An antibody Fv against an acyl carrier protein

An arginine near the end of a helix is the landmark of this site, touched by both chains of our starting antibody. It belongs to our target, an acyl carrier protein from unclassified Roseateles. Every structure here is predicted, and every binding change comes from a computational model judging those structures, with nothing measured.

The target: MSTTTTEISQTLKTCLSGLAQGGAEVDLVNEDTNLFDVGIDSMNMTELVLRIEERFGLMLMPEELSADLFTRYGRLVDFVQRKLTHE

The starting Fv: VH: QVQLVQSGAEVKKPGSSVKVSCKASGGSVVSRIIGWVRQAPGQGLEWVGSVYPMYDVTNYARKFQGRVTITADKSSNIAYMELTSLRFEDTAVYYCARLGPYNLLQPDKIKDDDRVVWGQGTTVTVSS VL: QSALTQPPSASGSPGQSVTISCTGTYNDTRILDYISWYQQHAGKVPKLMIFEVSYRASGVPDRFSGSKSGNTASLTVSGLQAEDEADYYCSSTPGSVLYRVFGGGTKLTVL

The predicted pose of the binder on its target:
Amino acid sequence: MSTTTTEISQTLKTCLSGLAQGGAEVDLVNEDTNLFDVGIDSMNMTELVLRIEERFGLMLMPEELSADLFTRYGRLVDFVQRKLTHE
Amino acid sequence: QVQLVQSGAEVKKPGSSVKVSCKASGGSVVSRIIGWVRQAPGQGLEWVGSVYPMYDVTNYARKFQGRVTITADKSSNIAYMELTSLRFEDTAVYYCARLGPYNLLQPDKIKDDDRVVWGQGTTVTVSS
Amino acid sequence: QSALTQPPSASGSPGQSVTISCTGTYNDTRILDYISWYQQHAGKVPKLMIFEVSYRASGVPDRFSGSKSGNTASLTVSGLQAEDEADYYCSSTPGSVLYRVFGGGTKLTVL
Repeated sequence: MSTTTTEISQTLKTCLSGLAQGGAEVDLVNEDTNLFDVGIDSMNMTELVLRIEERFGLMLMPEELSADLFTRYGRLVDFVQRKLTHE
Repeated sequence: QVQLVQSGAEVKKPGSSVKVSCKASGGSVVSRIIGWVRQAPGQGLEWVGSVYPMYDVTNYARKFQGRVTITADKSSNIAYMELTSLRFEDTAVYYCARLGPYNLLQPDKIKDDDRVVWGQGTTVTVSS
Repeated sequence: QSALTQPPSASGSPGQSVTISCTGTYNDTRILDYISWYQQHAGKVPKLMIFEVSYRASGVPDRFSGSKSGNTASLTVSGLQAEDEADYYCSSTPGSVLYRVFGGGTKLTVL
């Protein structure tokens, strides 16, 4: 069974919960959202990555991660989808 | 299959330090969180802290902050826990555990090497 | 102090069902979304039984089940057998995946 884009996005929102300023902003995250505008920063980005690894069962090497992945939420969703299909 | 083998028992005096090793075989220490849990005689499990060597990050329980250092030697595939300023109440069995990820979206794809694995435990006795 | 509270003991006769509770002390029910249950026989290392509230670890019989409701997670052992006599710990990851908490443990006695 393949994981849908909707399931990936919902799971990523659980990873963002408690990291972004104000929990209500996670509910408003859409594919065009810049995550740095909703409270993700250099201090909590590592925790976000570790949550993604744990929830999706992925191994994410530091060199695979660029700031561009977090400036548009849809890009992060697509990145996770690619990792899951190429595992 | 991943196995964790810990160093042998230690008897220490109050005020001294101990460094316990945890060698992984059948898998890498680098790409997983390595946690440390202790259990005093007749007591429950207590979290000490962890390291994730790939990102070189650690977390220490507040109770141990300032007295514990958890490290990993990626080349030898060994994790370490060092506890300083030992007290009588630090007498316990110290376990290392390799924590694996879980994928709720695809739980049937959890690989054998993604399971939680515990070391055999290292008894540390603090006695004058 | 632990963020997870368990009763110190539980008991049942062979063939009966026993439920062990694990209650969060915070008003944040997400602590219970990642509950794991460990079994520890005397003198042995802990063994993972249930992860992510209700998923059984490999090799764990289906008479072990997990659930949650509100601020309480539960481990239910049905068809109780003598070898189920052990200490049982719930555990979760509050705030960071690098951190774990354990409940105080429940000693399960088979009468």

Numbering runs sequentially along each chain. Antibody residues carry VH or VL, and our arginine is target R55. Each trial is compared with the best design so far, the incumbent.

Trial 1. We begin with VH N103->F / VL G95->W. The CDR-H3 asparagine touches target F56 and hydrogen-bonds to its backbone, while the CDR-L3 glycine's backbone bonds to target R51. According to the prediction, the pair makes the binder far worse at holding the target. No reliable pose emerges. Perhaps these close approaches leave no room for rings.

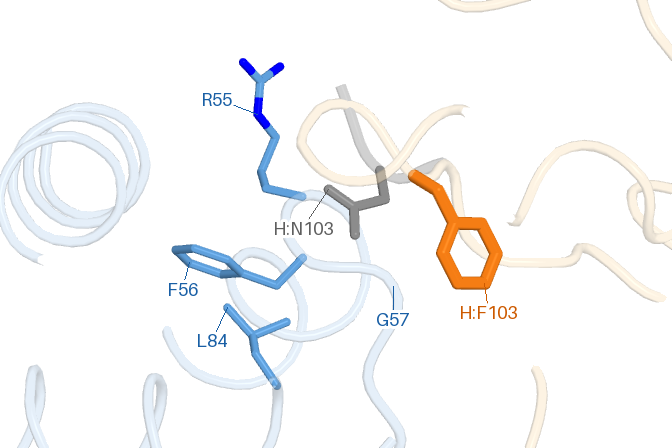
VH N103->F near target R55, F56, G57 and L84, with the old side chain gray, the new one orange and the target blue. The close-ups each come from a single predicted structure, whose polar contacts are dashed; some don't hold up in repeat predictions, and the text doesn't count them.

Trial 2. Next is VH P101->A / VL R30->G. The CDR-H3 proline rests on target E54 and G57; the CDR-L1 arginine grazes target S17. Predicted affinity increases, and this becomes the incumbent. Alanine keeps the E54 contact, and glycine makes none. VH Y102 gains backbone bonds to target F56 and G57, though VH N103 loses its bond. Removing proline may let the loop settle.

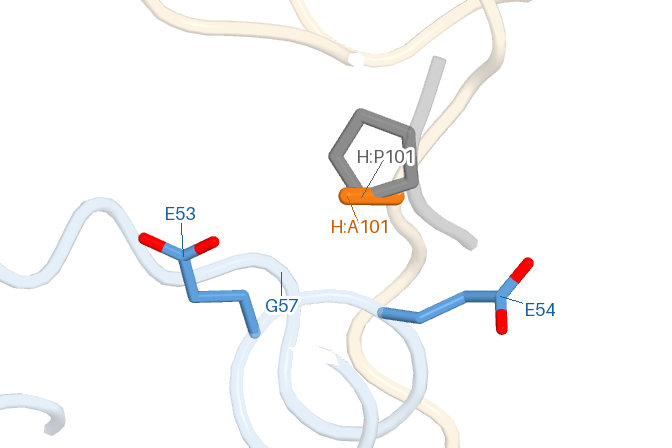
VH P101->A beside target E53, E54 and G57.

Trial 3. Now take VL D33->T / VL A57->P, in CDR-L1 and CDR-L2, where neither residue steadily touches the target. The binder is expected to attach more firmly, and both substitutions stay. Threonine brushes target R55, proline touches nothing, VL Y34 gains target E54, and VH A101 shifts from E54 to G57. These small changes leave the gain largely unexplained.

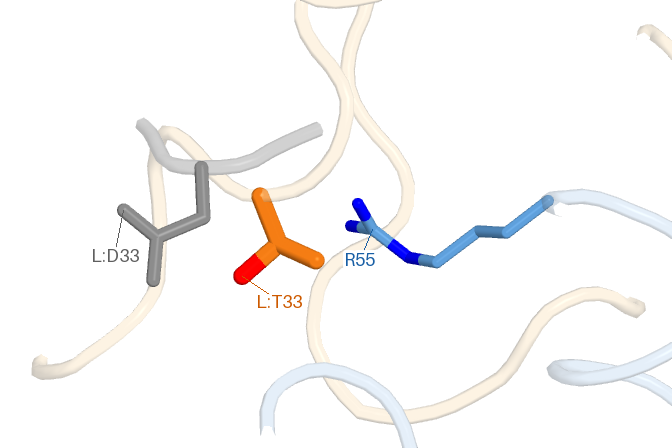
VL D33->T beside target R55.

Trial 4. Consider VH Y52->F / VH A101->P. The CDR-H2 tyrosine lies against target L50 and hydrogen-bonds to E53; the alanine touches target G57. The modelled complex forms far less readily, with no dependable pose. Phenylalanine cannot bond to E53, and the returning proline may constrain CDR-H3; either could matter.

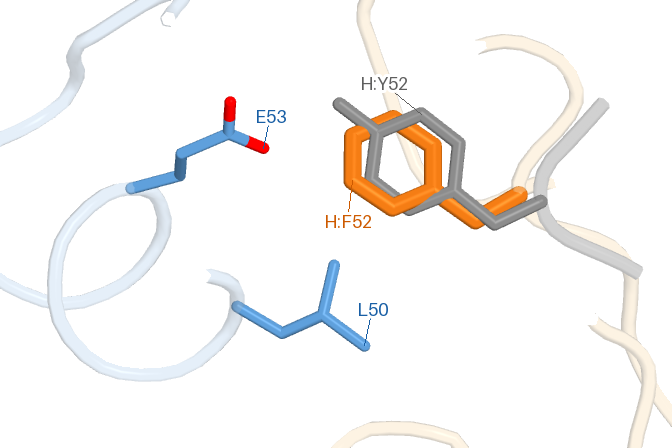
VH Y52->F with target L50 and E53.

Trial 5. Here we have VH M54->L / VH Y102->V / VH L105->I. The methionine covers target M61 and P62, the tyrosine bonds backbone to backbone with target E54, and the leucine meets target E7, I8 and F56. The predicted outcome is a large loss of binding. Those contacts persist, but VL E52 loses its salt bridge to target R55. Branching near the backbone may shift CDR-H3.

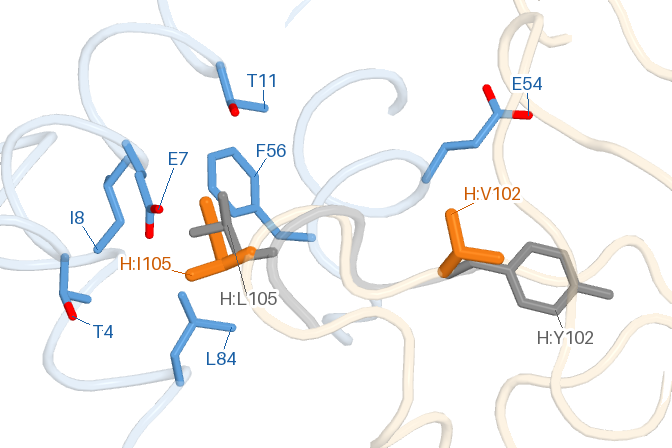
VH L105->I and VH Y102->V among target residues including E7, I8, E54 and F56.

Trial 6. We turn to VH L104->E / VH L105->P. The first leucine lies along target R55 and bonds to its backbone; the second covers target E7, I8 and F56. In the model, this renders the binder much less sticky, and its placement is uncertain. Glutamate might seem to suit arginine, but the pair probably sacrifices hydrophobic cover and loop shape.

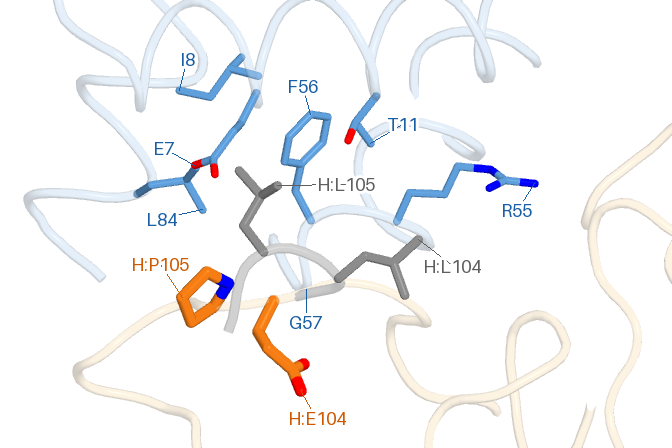
VH L104->E and VH L105->P laid onto the earlier design's pose, near target E7, I8, R55 and F56.

Trial 7. Next comes VH M54->I / VL V97->L. The methionine touches target M61 and P62. The CDR-L3 valine sits against target L50, R51 and E54, its backbone bonded to E47. The prediction makes the binder far worse at holding on. Both replacements keep these contacts, but VL G95 loses its bond to target R51, and VL R100 its salt bridge to target E54. Leucine's length may displace CDR-L3.

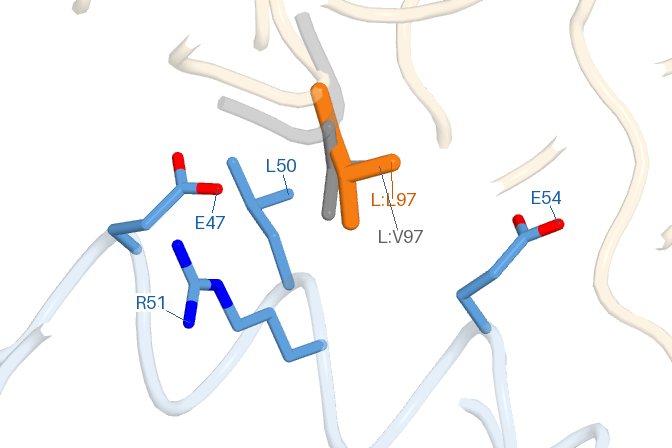
VL V97->L against target E47, L50, R51 and E54.

Trial 8. Now for VH Y52->R / VH P53->Q / VH M54->L, all in CDR-H2. The tyrosine touches target L50 and bonds to E53, the proline has no steady partner, and the methionine covers target M61 and P62. Computed affinity rises, giving a new incumbent. Arginine keeps L50 and forms a salt bridge with E53, glutamine stays clear, leucine preserves methionine's contacts, and VH V57 reaches target T46. The charge pairing is a plausible cause, though not isolated.

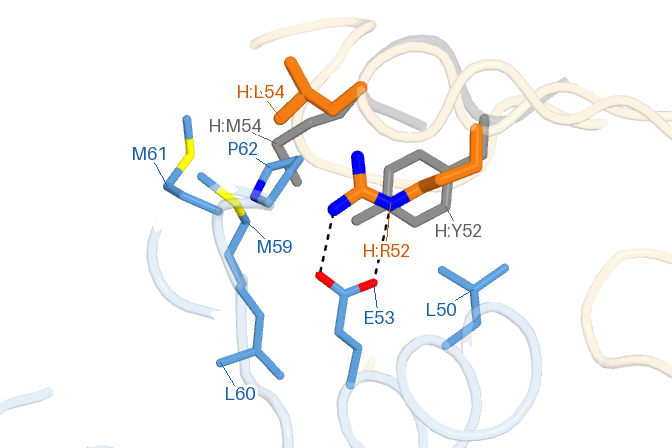
VH Y52->R and VH M54->L with target L50, E53 and M59 through P62.

Trial 9. Take VH L54->M / VH A101->L. The leucine touches target M61 and P62, the alanine target G57. We get a less firm predicted attachment. Methionine keeps its partners, and the new leucine extends to target L58 and M59, but VH Y102 trades its backbone bond with target E54 for G57. The extra bulk may nudge the loop.

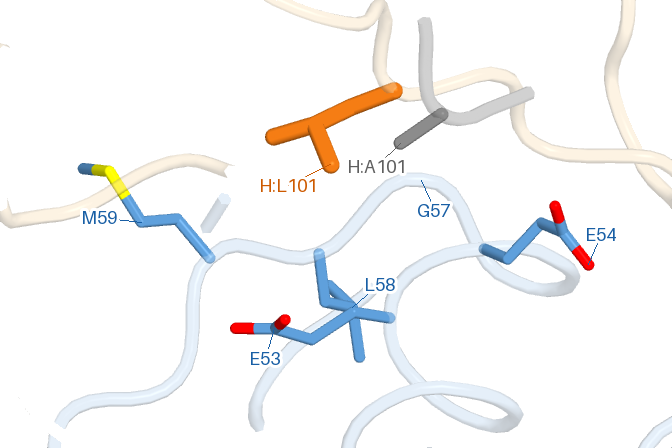
VH A101->L near target E53, E54, G57, L58 and M59.

Trial 10. Here is VH L104->P / VL V97->P. Both old residues bond through their backbones, to target R55 and E47 respectively. The complex is predicted to form less readily. Both bonds vanish, as do those from VL G95 and VL S96 to target R51 and E47. Proline lacks a backbone NH and restricts loop shape, which likely explains this.

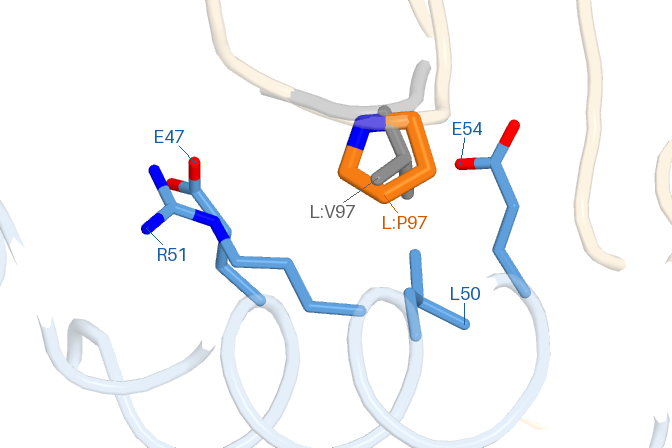
VL V97->P with target E47, L50, R51 and E54.

Trial 11. We move to VH Y55->F / VH N103->A / VH L105->M. The CDR-H2 tyrosine touches target T46, V49, P62 and L65 and bonds to the L60 backbone. The asparagine and leucine share target F56, the leucine also reaching T3, E7 and I8. The computed result is a large loss of binding. Phenylalanine loses T46 and the bond, alanine only skims the surface, and methionine loses T3. The missing hydroxyl is one suspect.

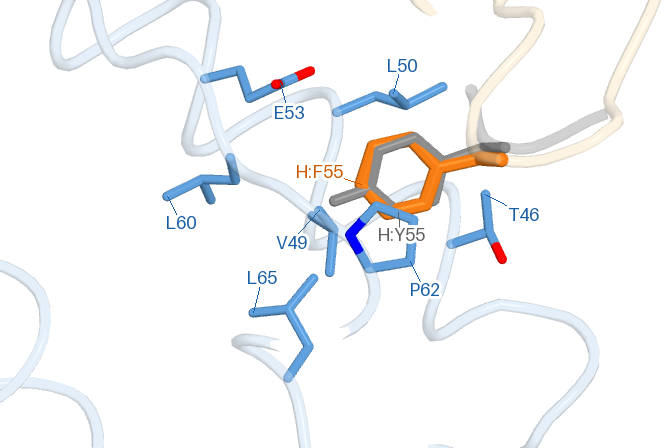
VH Y55->F among target residues including V49, L60, P62 and L65.

Trial 12. Consider VH R52->Y / VL V97->H. The arginine pairs with target E53; the valine contacts target E47, L50, R51 and E54. This leaves the modelled binder much less sticky. Tyrosine reduces the salt bridge to a hydrogen bond, and histidine adds a bond to E47. Since earlier incumbents carried this tyrosine, histidine's bulk may share the blame.

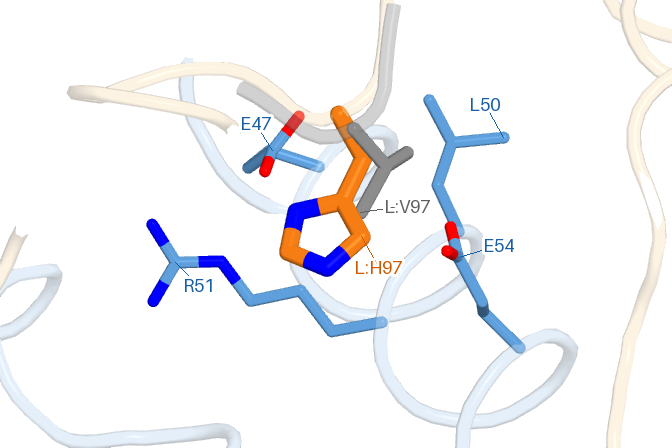
VL V97->H facing target E47, L50, R51 and E54.

Trial 13. Next, VH Y102->L / VH N103->T. The tyrosine's backbone bonds to target E54, and the asparagine rests on target F56. By prediction, the binder holds the target less well. Both new residues bond to target R55, while VH L104 loses its hold there and VH L105 loses target E7. The loop seems to swap one grip for a poorer one.

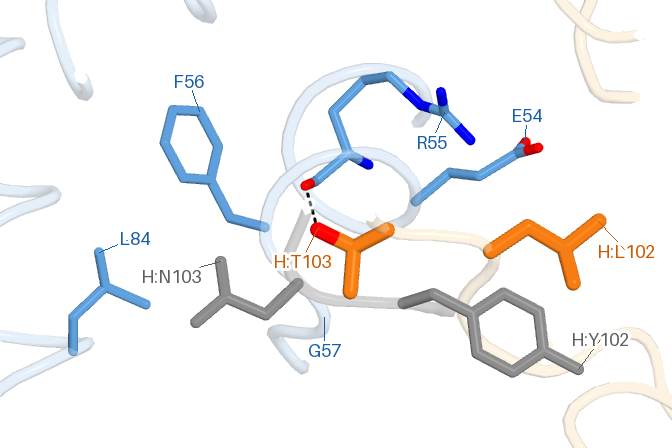
VH Y102->L and VH N103->T near target E54 through G57 and L84.

Trial 14. Now we try VH R32->V / VH K111->I / VL V97->N. The CDR-H1 arginine bonds to the target L58 backbone, the CDR-H3 lysine pairs with target E87, and the valine lies against target L50, R51 and E54. Predicted affinity falls sharply, with no trustworthy pose. Hydrophobic side chains cannot replace those polar links, and asparagine probably suits L50 poorly.

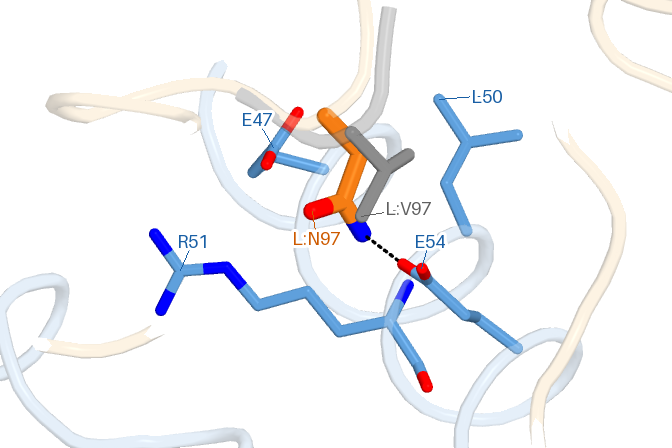
VL V97->N near target E47, L50, R51 and E54.

Trial 15. Take VH A101->V / VL Y34->T / VL T93->L. The alanine touches target G57, the CDR-L1 tyrosine covers target E54 and R55, and the CDR-L3 threonine grazes E54. Attachment is expected to be less firm. Valine adds target E53 and E54, but the new threonine merely brushes R55, and leucine gains nothing. Losing the aromatic cover may outweigh the additions.

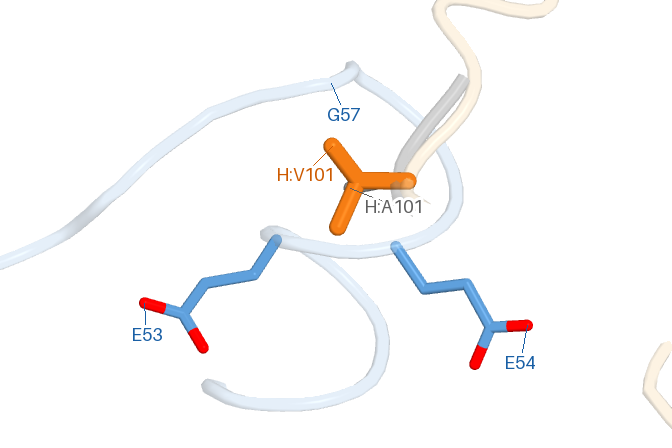
VH A101->V beside target E53, E54 and G57.

Trial 16. Here are VH A101->R / VH L105->I. The alanine meets target G57; the leucine meets target T3, E7, I8 and F56. The computed complex forms less readily. Arginine reaches target L58 but finds no salt bridge, and isoleucine loses T3. Crowding or a poorer hydrophobic fit could be responsible.

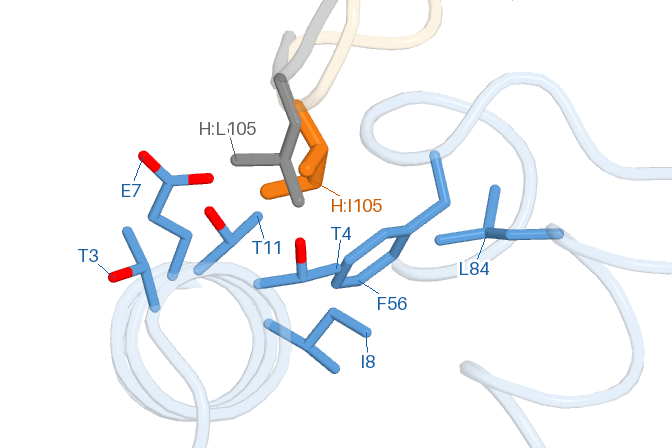
VH L105->I among target residues including T3, E7, I8 and F56.

Trial 17. We come to VH V57->I / VH A101->L / VL V97->L. These residues touch, respectively, target T46, G57, and the patch around L50. The model gives a large loss of binding. Isoleucine only skims T46, VH L101 adds target E53, and VL L97 keeps valine's contacts. As in trial 7, VL R100 loses its salt bridge to target E54, suggesting that leucine disturbs CDR-L3.

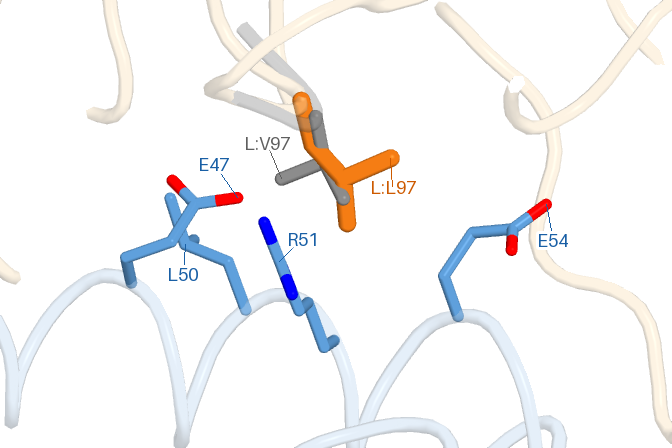
VL V97->L beside target E47, L50, R51 and E54.

Trial 18. Consider VH Y55->R / VL T33->E / VL S96->H. The tyrosine spans target T46, V49, P62 and L65, the threonine brushes target R55, and the CDR-L3 serine bonds to target E47. The binder becomes far less sticky in the prediction. Arginine keeps tyrosine's bond to target L60 and pairs with E53, but abandons the hydrophobic patch. Glutamate finds no steady partner, and histidine loses the E47 bond. A new salt bridge apparently cannot repay these losses.

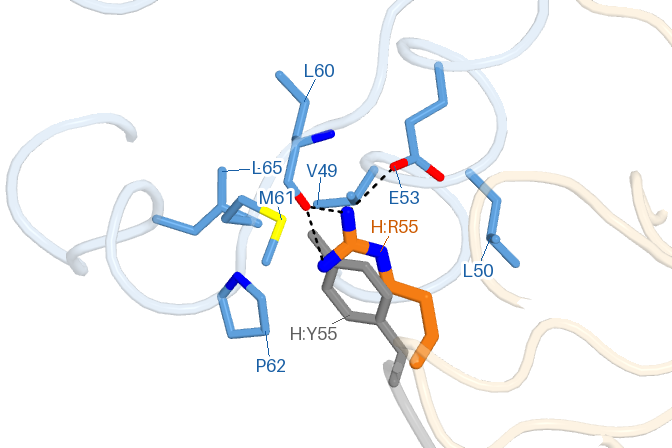
VH Y55->R with target residues including V49, E53, L60, P62 and L65.

The best design is therefore that of trial 8, with a confidently modelled interface and far better predicted binding than the start. It carries VH Y52->R / P53->Q / M54->L / P101->A and VL R30->G / D33->T / A57->P.

Its sequence: VH: QVQLVQSGAEVKKPGSSVKVSCKASGGSVVSRIIGWVRQAPGQGLEWVGSVRQLYDVTNYARKFQGRVTITADKSSNIAYMELTSLRFEDTAVYYCARLGAYNLLQPDKIKDDDRVVWGQGTTVTVSS VL: QSALTQPPSASGSPGQSVTISCTGTYNDTGILTYISWYQQHAGKVPKLMIFEVSYRPSGVPDRFSGSKSGNTASLTVSGLQAEDEADYYCSSTPGSVLYRVFGGGTKLTVL

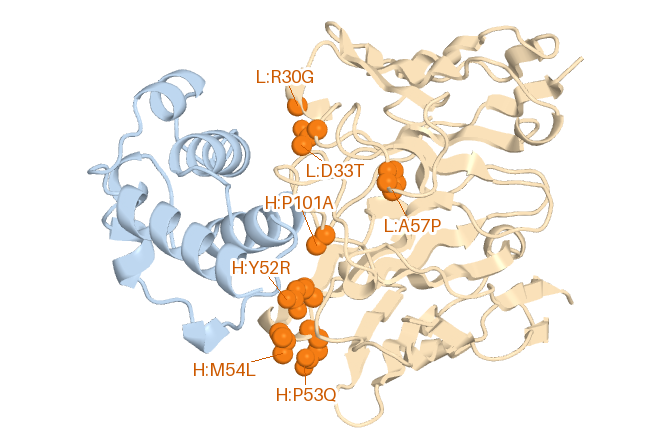
The whole final complex, with the target pale blue, the binder pale orange and side chains that differ from the start as orange spheres.

So what does this target want? Substitutions always came in groups, so each preference is an inference. The predictions favor positive charges at VH 52, VL 100 and VH 111, facing target E53, E54 and E87. Around target R55 they favor VL E52 for charge, with VL Y34 and VH L104 for cover.

They also favor tyrosine at VH 55, whose ring covers target V49, P62 and L65 while its hydroxyl can reach the L60 backbone. Leucine suits VH 54 over target M61 and P62, and VH 105 against target I8 and F56. Compact side chains do best at close approaches: alanine at VH 101, and glycine, serine and valine at VL 95 to 97.

Avoid enlarging those residues, disturbing the backbone bonds of VH 102, VH 104 and VL 97, or trading hydrophobic cover for charge. An added contact is no guarantee of better predicted binding when the neighbors lose theirs.